Editing a nanobody against a Vibrionaceae phage tail protein

The target is a phage tail protein from Vibrionaceae, possibly a single domain of it: MEIFEIKLGNSIGPVKLGMTETEVNNVIGAPDCIYGHRHHFLDGLMVDFDNEGRVEFIEAAASELFSTTLLGFDVHRTLATNVLERIQLEGNYDHSDPELGYSYVFKELQLSFWRPTLPDLEEGERLYFQSVAIAAEGYFE

The starting binder is a 113-residue nanobody: DVQLQASGGGSVQAGGSLRLSCVASQNIRQFPQLGWYRQVPGSQRERVALIHNFDPYLAGSVEGRFTISRDNAKNSIYLQMNNLKPEDSAVYYCRAKGRHVYWGQGTQVTVSS

Structure prediction before any mutation:
Amino acid sequence: MEIFEIKLGNSIGPVKLGMTETEVNNVIGAPDCIYGHRHHFLDGLMVDFDNEGRVEFIEAAASELFSTTLLGFDVHRTLATNVLERIQLEGNYDHSDPELGYSYVFKELQLSFWRPTLPDLEEGERLYFQSVAIAAEGYFE
Amino acid sequence: DVQLQASGGGSVQAGGSLRLSCVASQNIRQFPQLGWYRQVPGSQRERVALIHNFDPYLAGSVEGRFTISRDNAKNSIYLQMNNLKPEDSAVYYCRAKGRHVYWGQGTQVTVSS
């Protein structure tokens, strides 16, 4: 299983913010599919290009082909509450976000976590984030 | 600049069906999130259905009755609403989110008992 480390403000695994399409393809191969400015790789890595053809947003979903780590822990296999607790030592998330609970946006870190549903009374099934993303400076306003 | 045109609302008796459509002015394939929200006067908009990347998610209150889908060739997303109940009455808004958030103008659904 491939391990993709998140380097905040910079990269997820081999894909860096600011790369061209050619540079991305050189480091992780051809995309599985392309939808507009969004390229999909490895059944869970999504890369968005800005209007100038540069990577502005990288999203890593939970995948069986790779794991995604930040600060030494797996972001998709660590309880969401523990992920938030650890990241809050580095920065704060936007408490005024109307999607709060589903989405946690750390604007100062240009980092976000997402899950499709809120925790329910049966706690065991929805305790993890489904995706994590980093973005170019100013992307999350 | 993205424009979303929602349509397909109307009045129906409880148990009936409606299909909402939302046509985008640009390629919807560029949006990681496409969804339907609804709002009753005096309340906040609530998420009804969402496609994140390729996976659909339904609110618990509509699961089993509503289905969200997309047609990339027509730049459209749909909400099929079956077995409608009076509590489903609301203005329904489509939403597309990538770097920016875009909303449709809304379409009224009214379900009478």

All structures and binding effects here are computed, and none is measured. Numbering runs sequentially along each chain, without an antibody scheme. Edited residues are always the binder's.

In CDR1, R29 rests on target Y35 and P32 on target R38. In CDR2, H52 and N53 hydrogen-bond to target E59 and R38 respectively, F54 covers target C33, Y35 and H40, and L50, H52 and Y57 gather around target W114. R99 of CDR3 forms a salt bridge with target E56. From the framework, Y37 reaches target E99, and R47 reaches target Y102 and P116. This design is the first incumbent, the best so far, and edits carry forward only when they improve on the incumbent.

Round 1 makes R29->K, P32->L and H52->S, changing the partners of target Y35, R38, and E59 and W114, respectively. Carrying these edits, the binder is predicted to attach far less firmly. No reliable pose emerges. Serine may be too short to replace histidine, but the three effects cannot be separated.

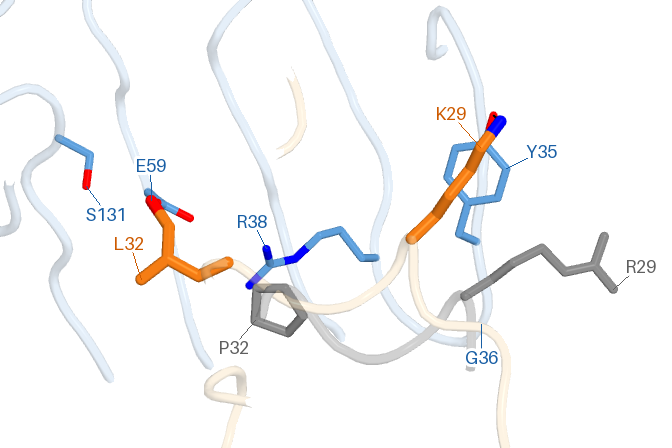
P32->L and R29->K, with old side chains gray and new ones orange, near target Y35, R38 and E59 in blue. Throughout, dashed lines are the polar contacts of just the one model drawn; the text goes by what most predictions agree on, which may be fewer bonds.

Round 2 makes N53->M, Y57->L and R99->K. N53 bonds to target R38, Y57 lies on target W114 and P116, and R99 holds target E56, G138 and Y139. The variant's modelled grip is much looser than before. Its placement is uncertain, though losing both a polar amide and an aromatic ring plausibly contributes.

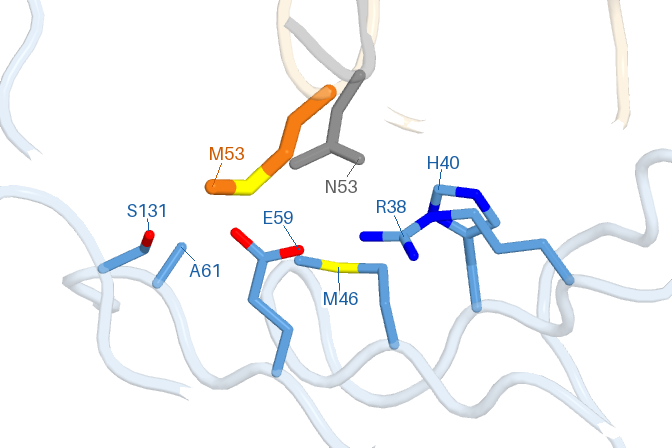
N53->M beside target R38, H40 and M46.

Round 3 pairs Y57->V, at target W114 and P116, with R99->K, at target E56, G138 and Y139. Versus the incumbent, the variant is predicted to be the weaker binder. Valine reaches only P116. Lysine keeps the salt bridge and Y139 packing but drops the hydrogen bonds to G138 and Y139. Either loss could matter.

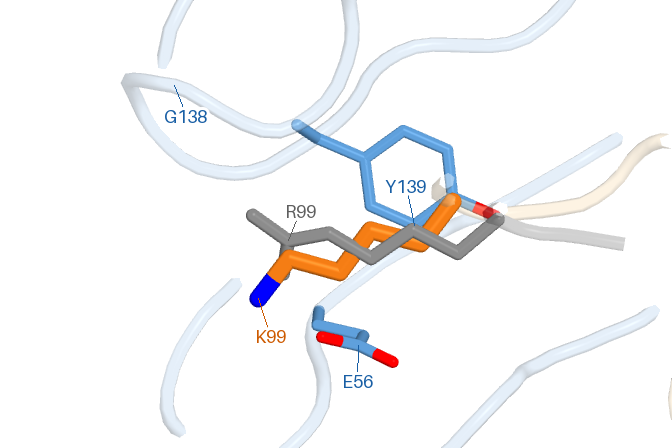
R99->K beside target E56, G138 and Y139.

Round 4 makes R29->F and F54->Y, both on target Y35, and R99->H, opposite target E56. Once these are made, the binder is expected to grip more loosely than the incumbent does. The pose shifts: F29 meets target G36, and Y54 keeps Y35 but leaves target C33 and H40. H99 offers E56 a hydrogen bond, probably a poor exchange for a salt bridge.

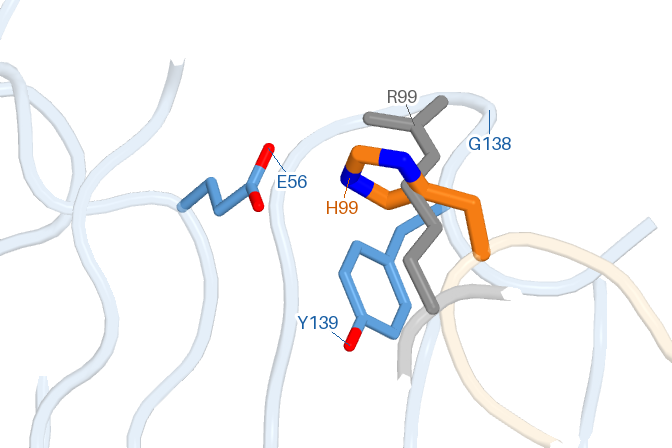
R99->H with target E56, G138 and Y139.

Round 5 makes Q30->N and P32->T. Q30 only grazes target Y35, G36 and H37, while P32 rests on target R38. Carrying both edits, the binder is predicted to attach more firmly, and it becomes the incumbent. N30 lies against H37 and hydrogen-bonds to it, T32 stays on R38, and binder R70 and N72 gain hydrogen bonds to Y35. The shorter amide may seat CDR1 better against this target loop, though neither edit is tested alone.

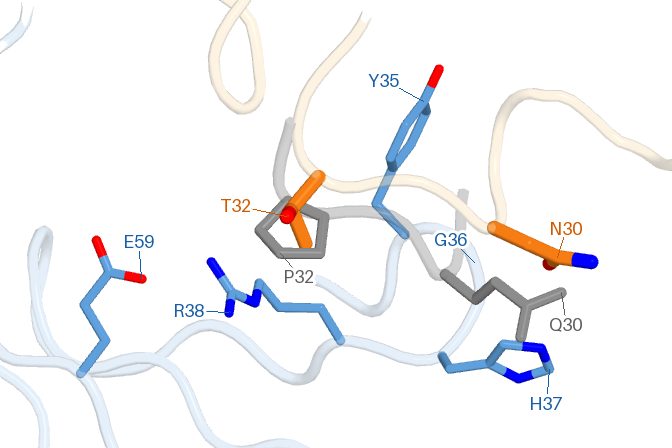
Q30->N and P32->T near target Y35, H37 and R38.

Round 6 makes R29->L, T32->Q and R99->W, whose old side chains meet target Y35, R38, and E56 and Y139, respectively. The variant's computed grip is far looser than before. L29 stays on Y35 and Q32 adds target F57 and Y139, but W99 merely leans on E56, and binder R70 leaves Y35. Added packing apparently cannot make up for the lost polar contacts.

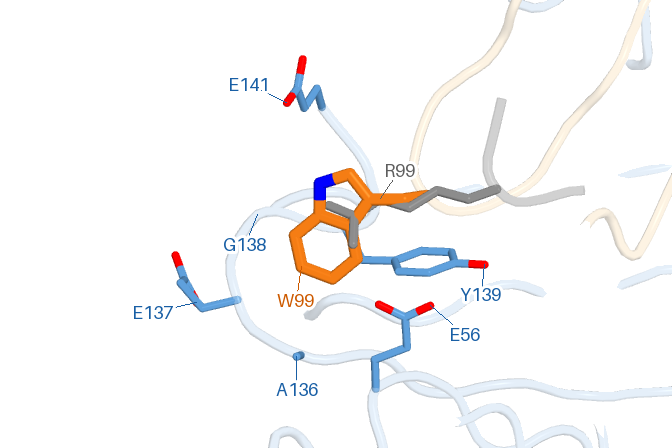
R99->W near target E56, G138 and Y139.

Round 7 makes Q33->E, F54->I and Y57->F. Q33 skims target W114, F54 covers target C33, Y35 and H40, and Y57 now touches target P116 and hydrogen-bonds to target Q130. Versus the incumbent, the variant is predicted to be much the weaker binder. E33 stays marginal, I54 retains only Y35, and F57 lies on W114 and P116 with no hydroxyl for Q130. The smaller footprint at 54 and the missing bond are both suspects.

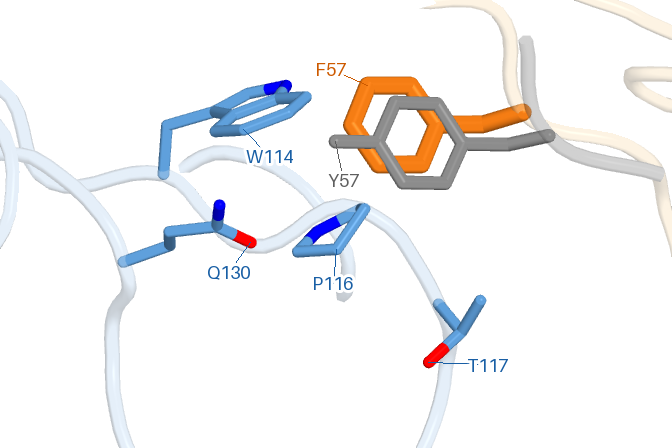
Y57->F beside target W114, P116 and Q130.

Round 8 makes Y57->L alone, at target P116 and Q130. Once it is made, the binder is expected to grip far more loosely than the incumbent does. No dependable pose results. Leucine lacks tyrosine's flat ring and hydroxyl, a likely cause, although the milder loss with valine in round 3 remains unexplained.

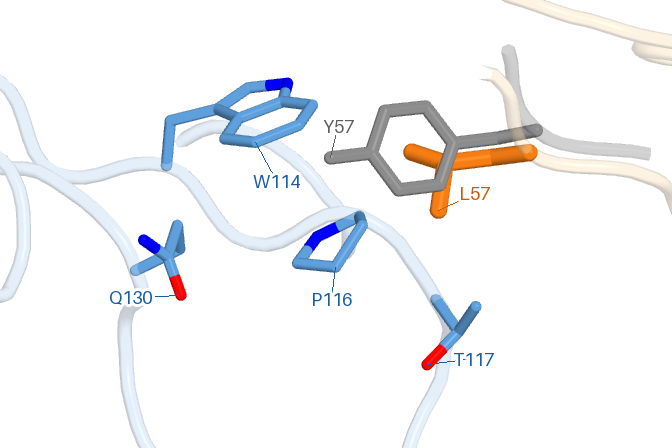
Y57->L beside target W114, P116 and Q130.

Round 9 makes R29->T, on target Y35, and R99->N, on target E56 and Y139. Carrying these, the binder is predicted to attach much less firmly. Both shorter side chains hardly reach the target, and binder R70 and N72 release Y35. Lost reach and charge probably weaken both patches.

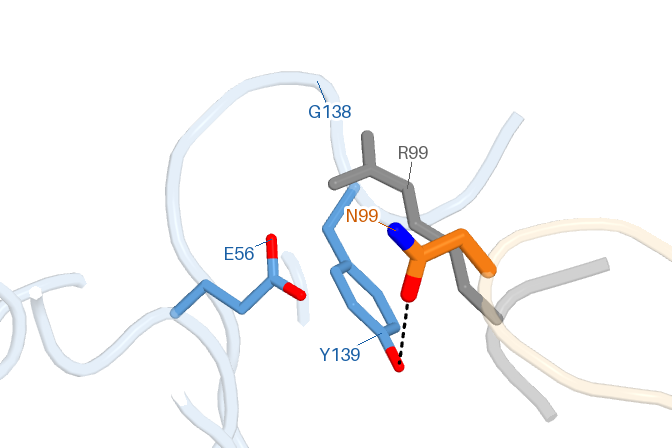
R99->N with target E56, G138 and Y139.

Round 10 makes N53->D, where asparagine hydrogen-bonds to target R38 and rests on target H40. The variant's modelled grip is tighter than before, making it the incumbent. Aspartate keeps the H40 contact and forms a salt bridge with R38. Adding a complementary charge with almost no change in shape seems to outweigh repulsion from nearby target E59.

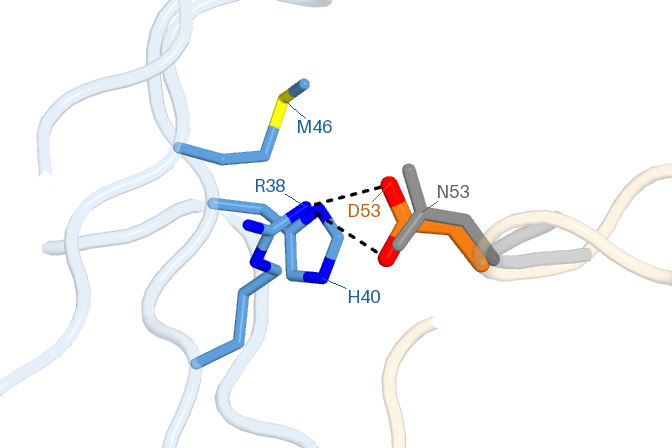
N53->D beside target R38, H40 and M46.

Round 11 makes N30->L, on target H37, and R99->H, on target E56, G138 and Y139. Versus the incumbent, the variant is predicted to be by far the weaker binder. L30 still touches H37, but H99 has only a hydrogen bond to E56. Histidine, shorter than arginine and mostly neutral, is the likelier cause.

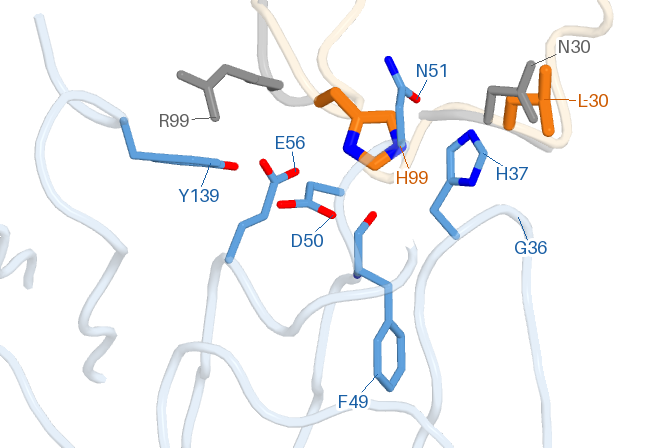
R99->H and N30->L near target H37, E56 and Y139.

Round 12 makes R95->K, where the CDR3 arginine lies against target E99. Once it is made, the binder is expected to grip about as tightly as the incumbent does, so R95 stays. Lysine forms a salt bridge with E99, a gain perhaps offset by lost packing or the cost of shedding water.

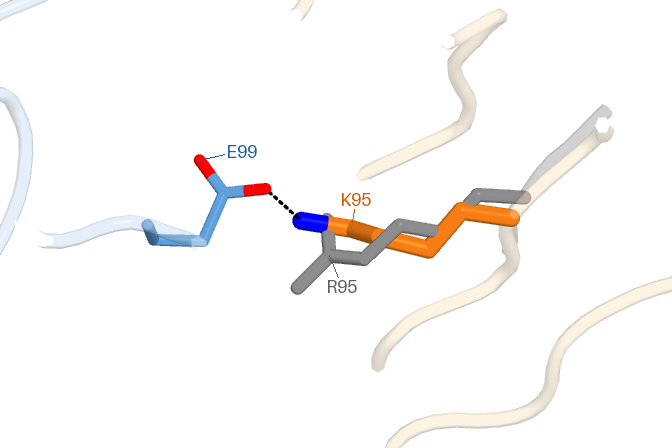
R95->K beside target E99.

Round 13 makes R29->S, on target Y35, and L50->Y, where leucine just brushes target W114. Carrying both, the binder is predicted to attach less firmly. S29 keeps Y35, while Y50 lies on target W114 and P116 and bonds to the P116 backbone. These contacts do not explain the decline.

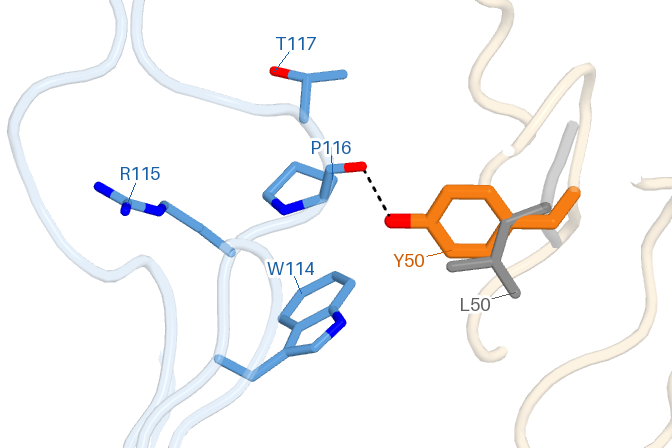
L50->Y near target W114 and P116.

Round 14 makes T32->I, F54->Y and R99->Y, which face target R38, the C33/Y35/H40 patch and E56, respectively. The variant's computed grip is far looser than before. It finds no convincing pose. Neutral tyrosine cannot replace the salt bridge to E56, which may be part of the reason.

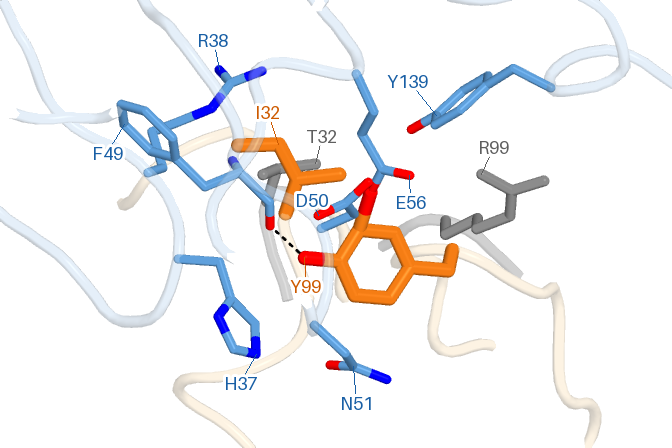
R99->Y and T32->I near target R38, E56 and Y139.

Round 15 makes D53->Q, at target R38 and H40, and Y57->W, at target W114 and P116. Versus the incumbent, the variant is predicted to be a much weaker binder. Its contacts cannot be assigned with confidence. Glutamine gives up the charge facing R38, and tryptophan may be too bulky.

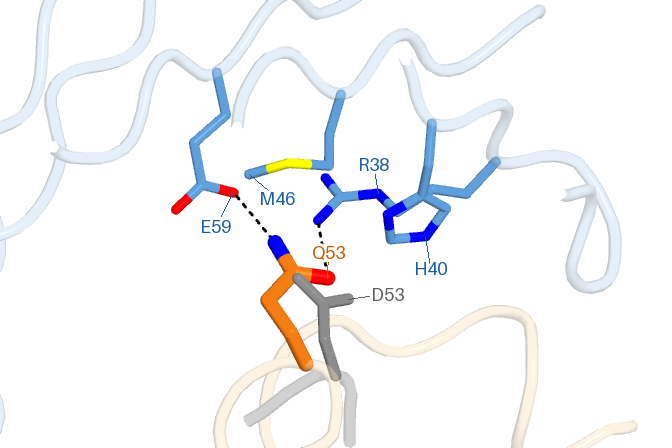
D53->Q beside target R38, H40 and E59.

Round 16 makes Q33->M, at the fringe of target W114, and Y57->N, on target W114 and P116. Once these are made, the binder is expected to grip more loosely than the incumbent does. M33 meets target E99 and W114, but N57 finds no lasting partner. The binder shifts, gaining CDR1 hydrogen bonds while its T32 leaves target R38 and its Y37 leaves E99. The tyrosine at 57 may help set the orientation.

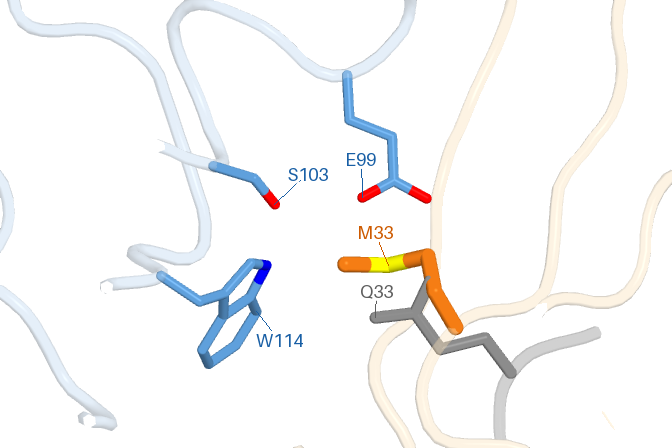
Q33->M near target E99, S103 and W114.

Round 17 makes Y57->M, L58->Y and R99->N. Y57 lies on target W114 and P116, L58 scarcely meets target T117, and R99 pairs with target E56. Carrying these edits, the binder is predicted to attach far less firmly. No trustworthy pose appears, plausibly because two separate anchors go at once.

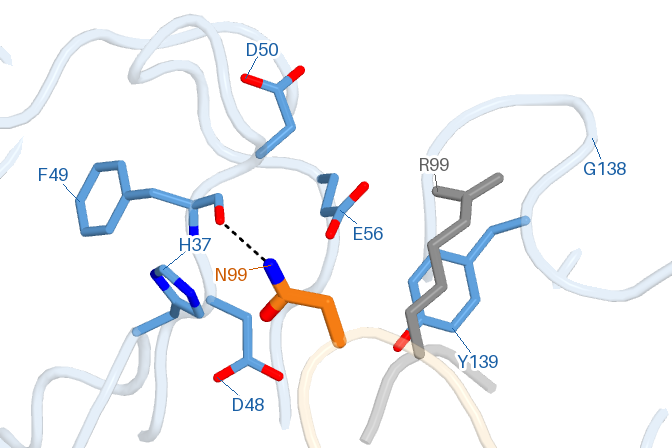
R99->N near target E56, G138 and Y139.

Round 18 makes R29->T, on target Y35, T32->P, on target R38, and H52->Y, where histidine bonds to target E59 and touches target W114. The variant's modelled grip is tighter than before, and it becomes the incumbent. T29 and the restored P32 keep the same partners. Y52 retains histidine's contacts and also lies against E59, which binder D53 no longer sits close to. Fuller packing and less repulsion may both help, but no single edit can be credited.

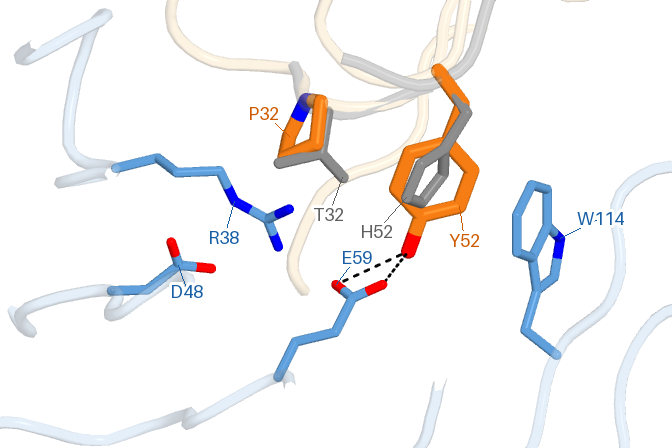
H52->Y and T32->P near target R38, E59 and W114.

The best design carries R29->T, Q30->N, H52->Y and N53->D, has a confidently modelled interface, and is predicted to bind far better than the start: DVQLQASGGGSVQAGGSLRLSCVASQNITNFPQLGWYRQVPGSQRERVALIYDFDPYLAGSVEGRFTISRDNAKNSIYLQMNNLKPEDSAVYYCRAKGRHVYWGQGTQVTVSS

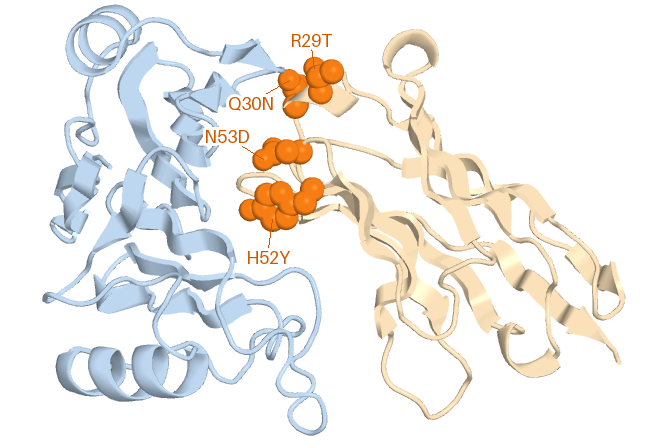
The whole final complex, with the target pale blue, the binder pale orange, and side chains that differ from the start as orange spheres.

The predictions favor matched charges on the target's strands: aspartate at binder 53 for target R38, the one gain traced to a single edit, and arginine at binder 99 for target E56 and the neighboring G138/Y139 loop. Every variant replacing R99 fares worse, though always with other edits present.

They also favor aromatic rings in CDR2: tyrosine at 57 for target W114, P116 and Q130, phenylalanine at 54 for target C33, Y35 and H40, and tyrosine at 52 for target E59 and W114. Only position 57 is tested alone. In CDR1, asparagine at 30 suits target H37, while the improved designs accept arginine or threonine at 29 and proline or threonine at 32. The framework contributes too, with R70 and N72 bonding to target Y35, Y37 to target E99, and R47 to target P116.

The predictions argue against removing the charge at binder 53 or 99, replacing its F54 or Y57, and trading established polar contacts for extra bulk.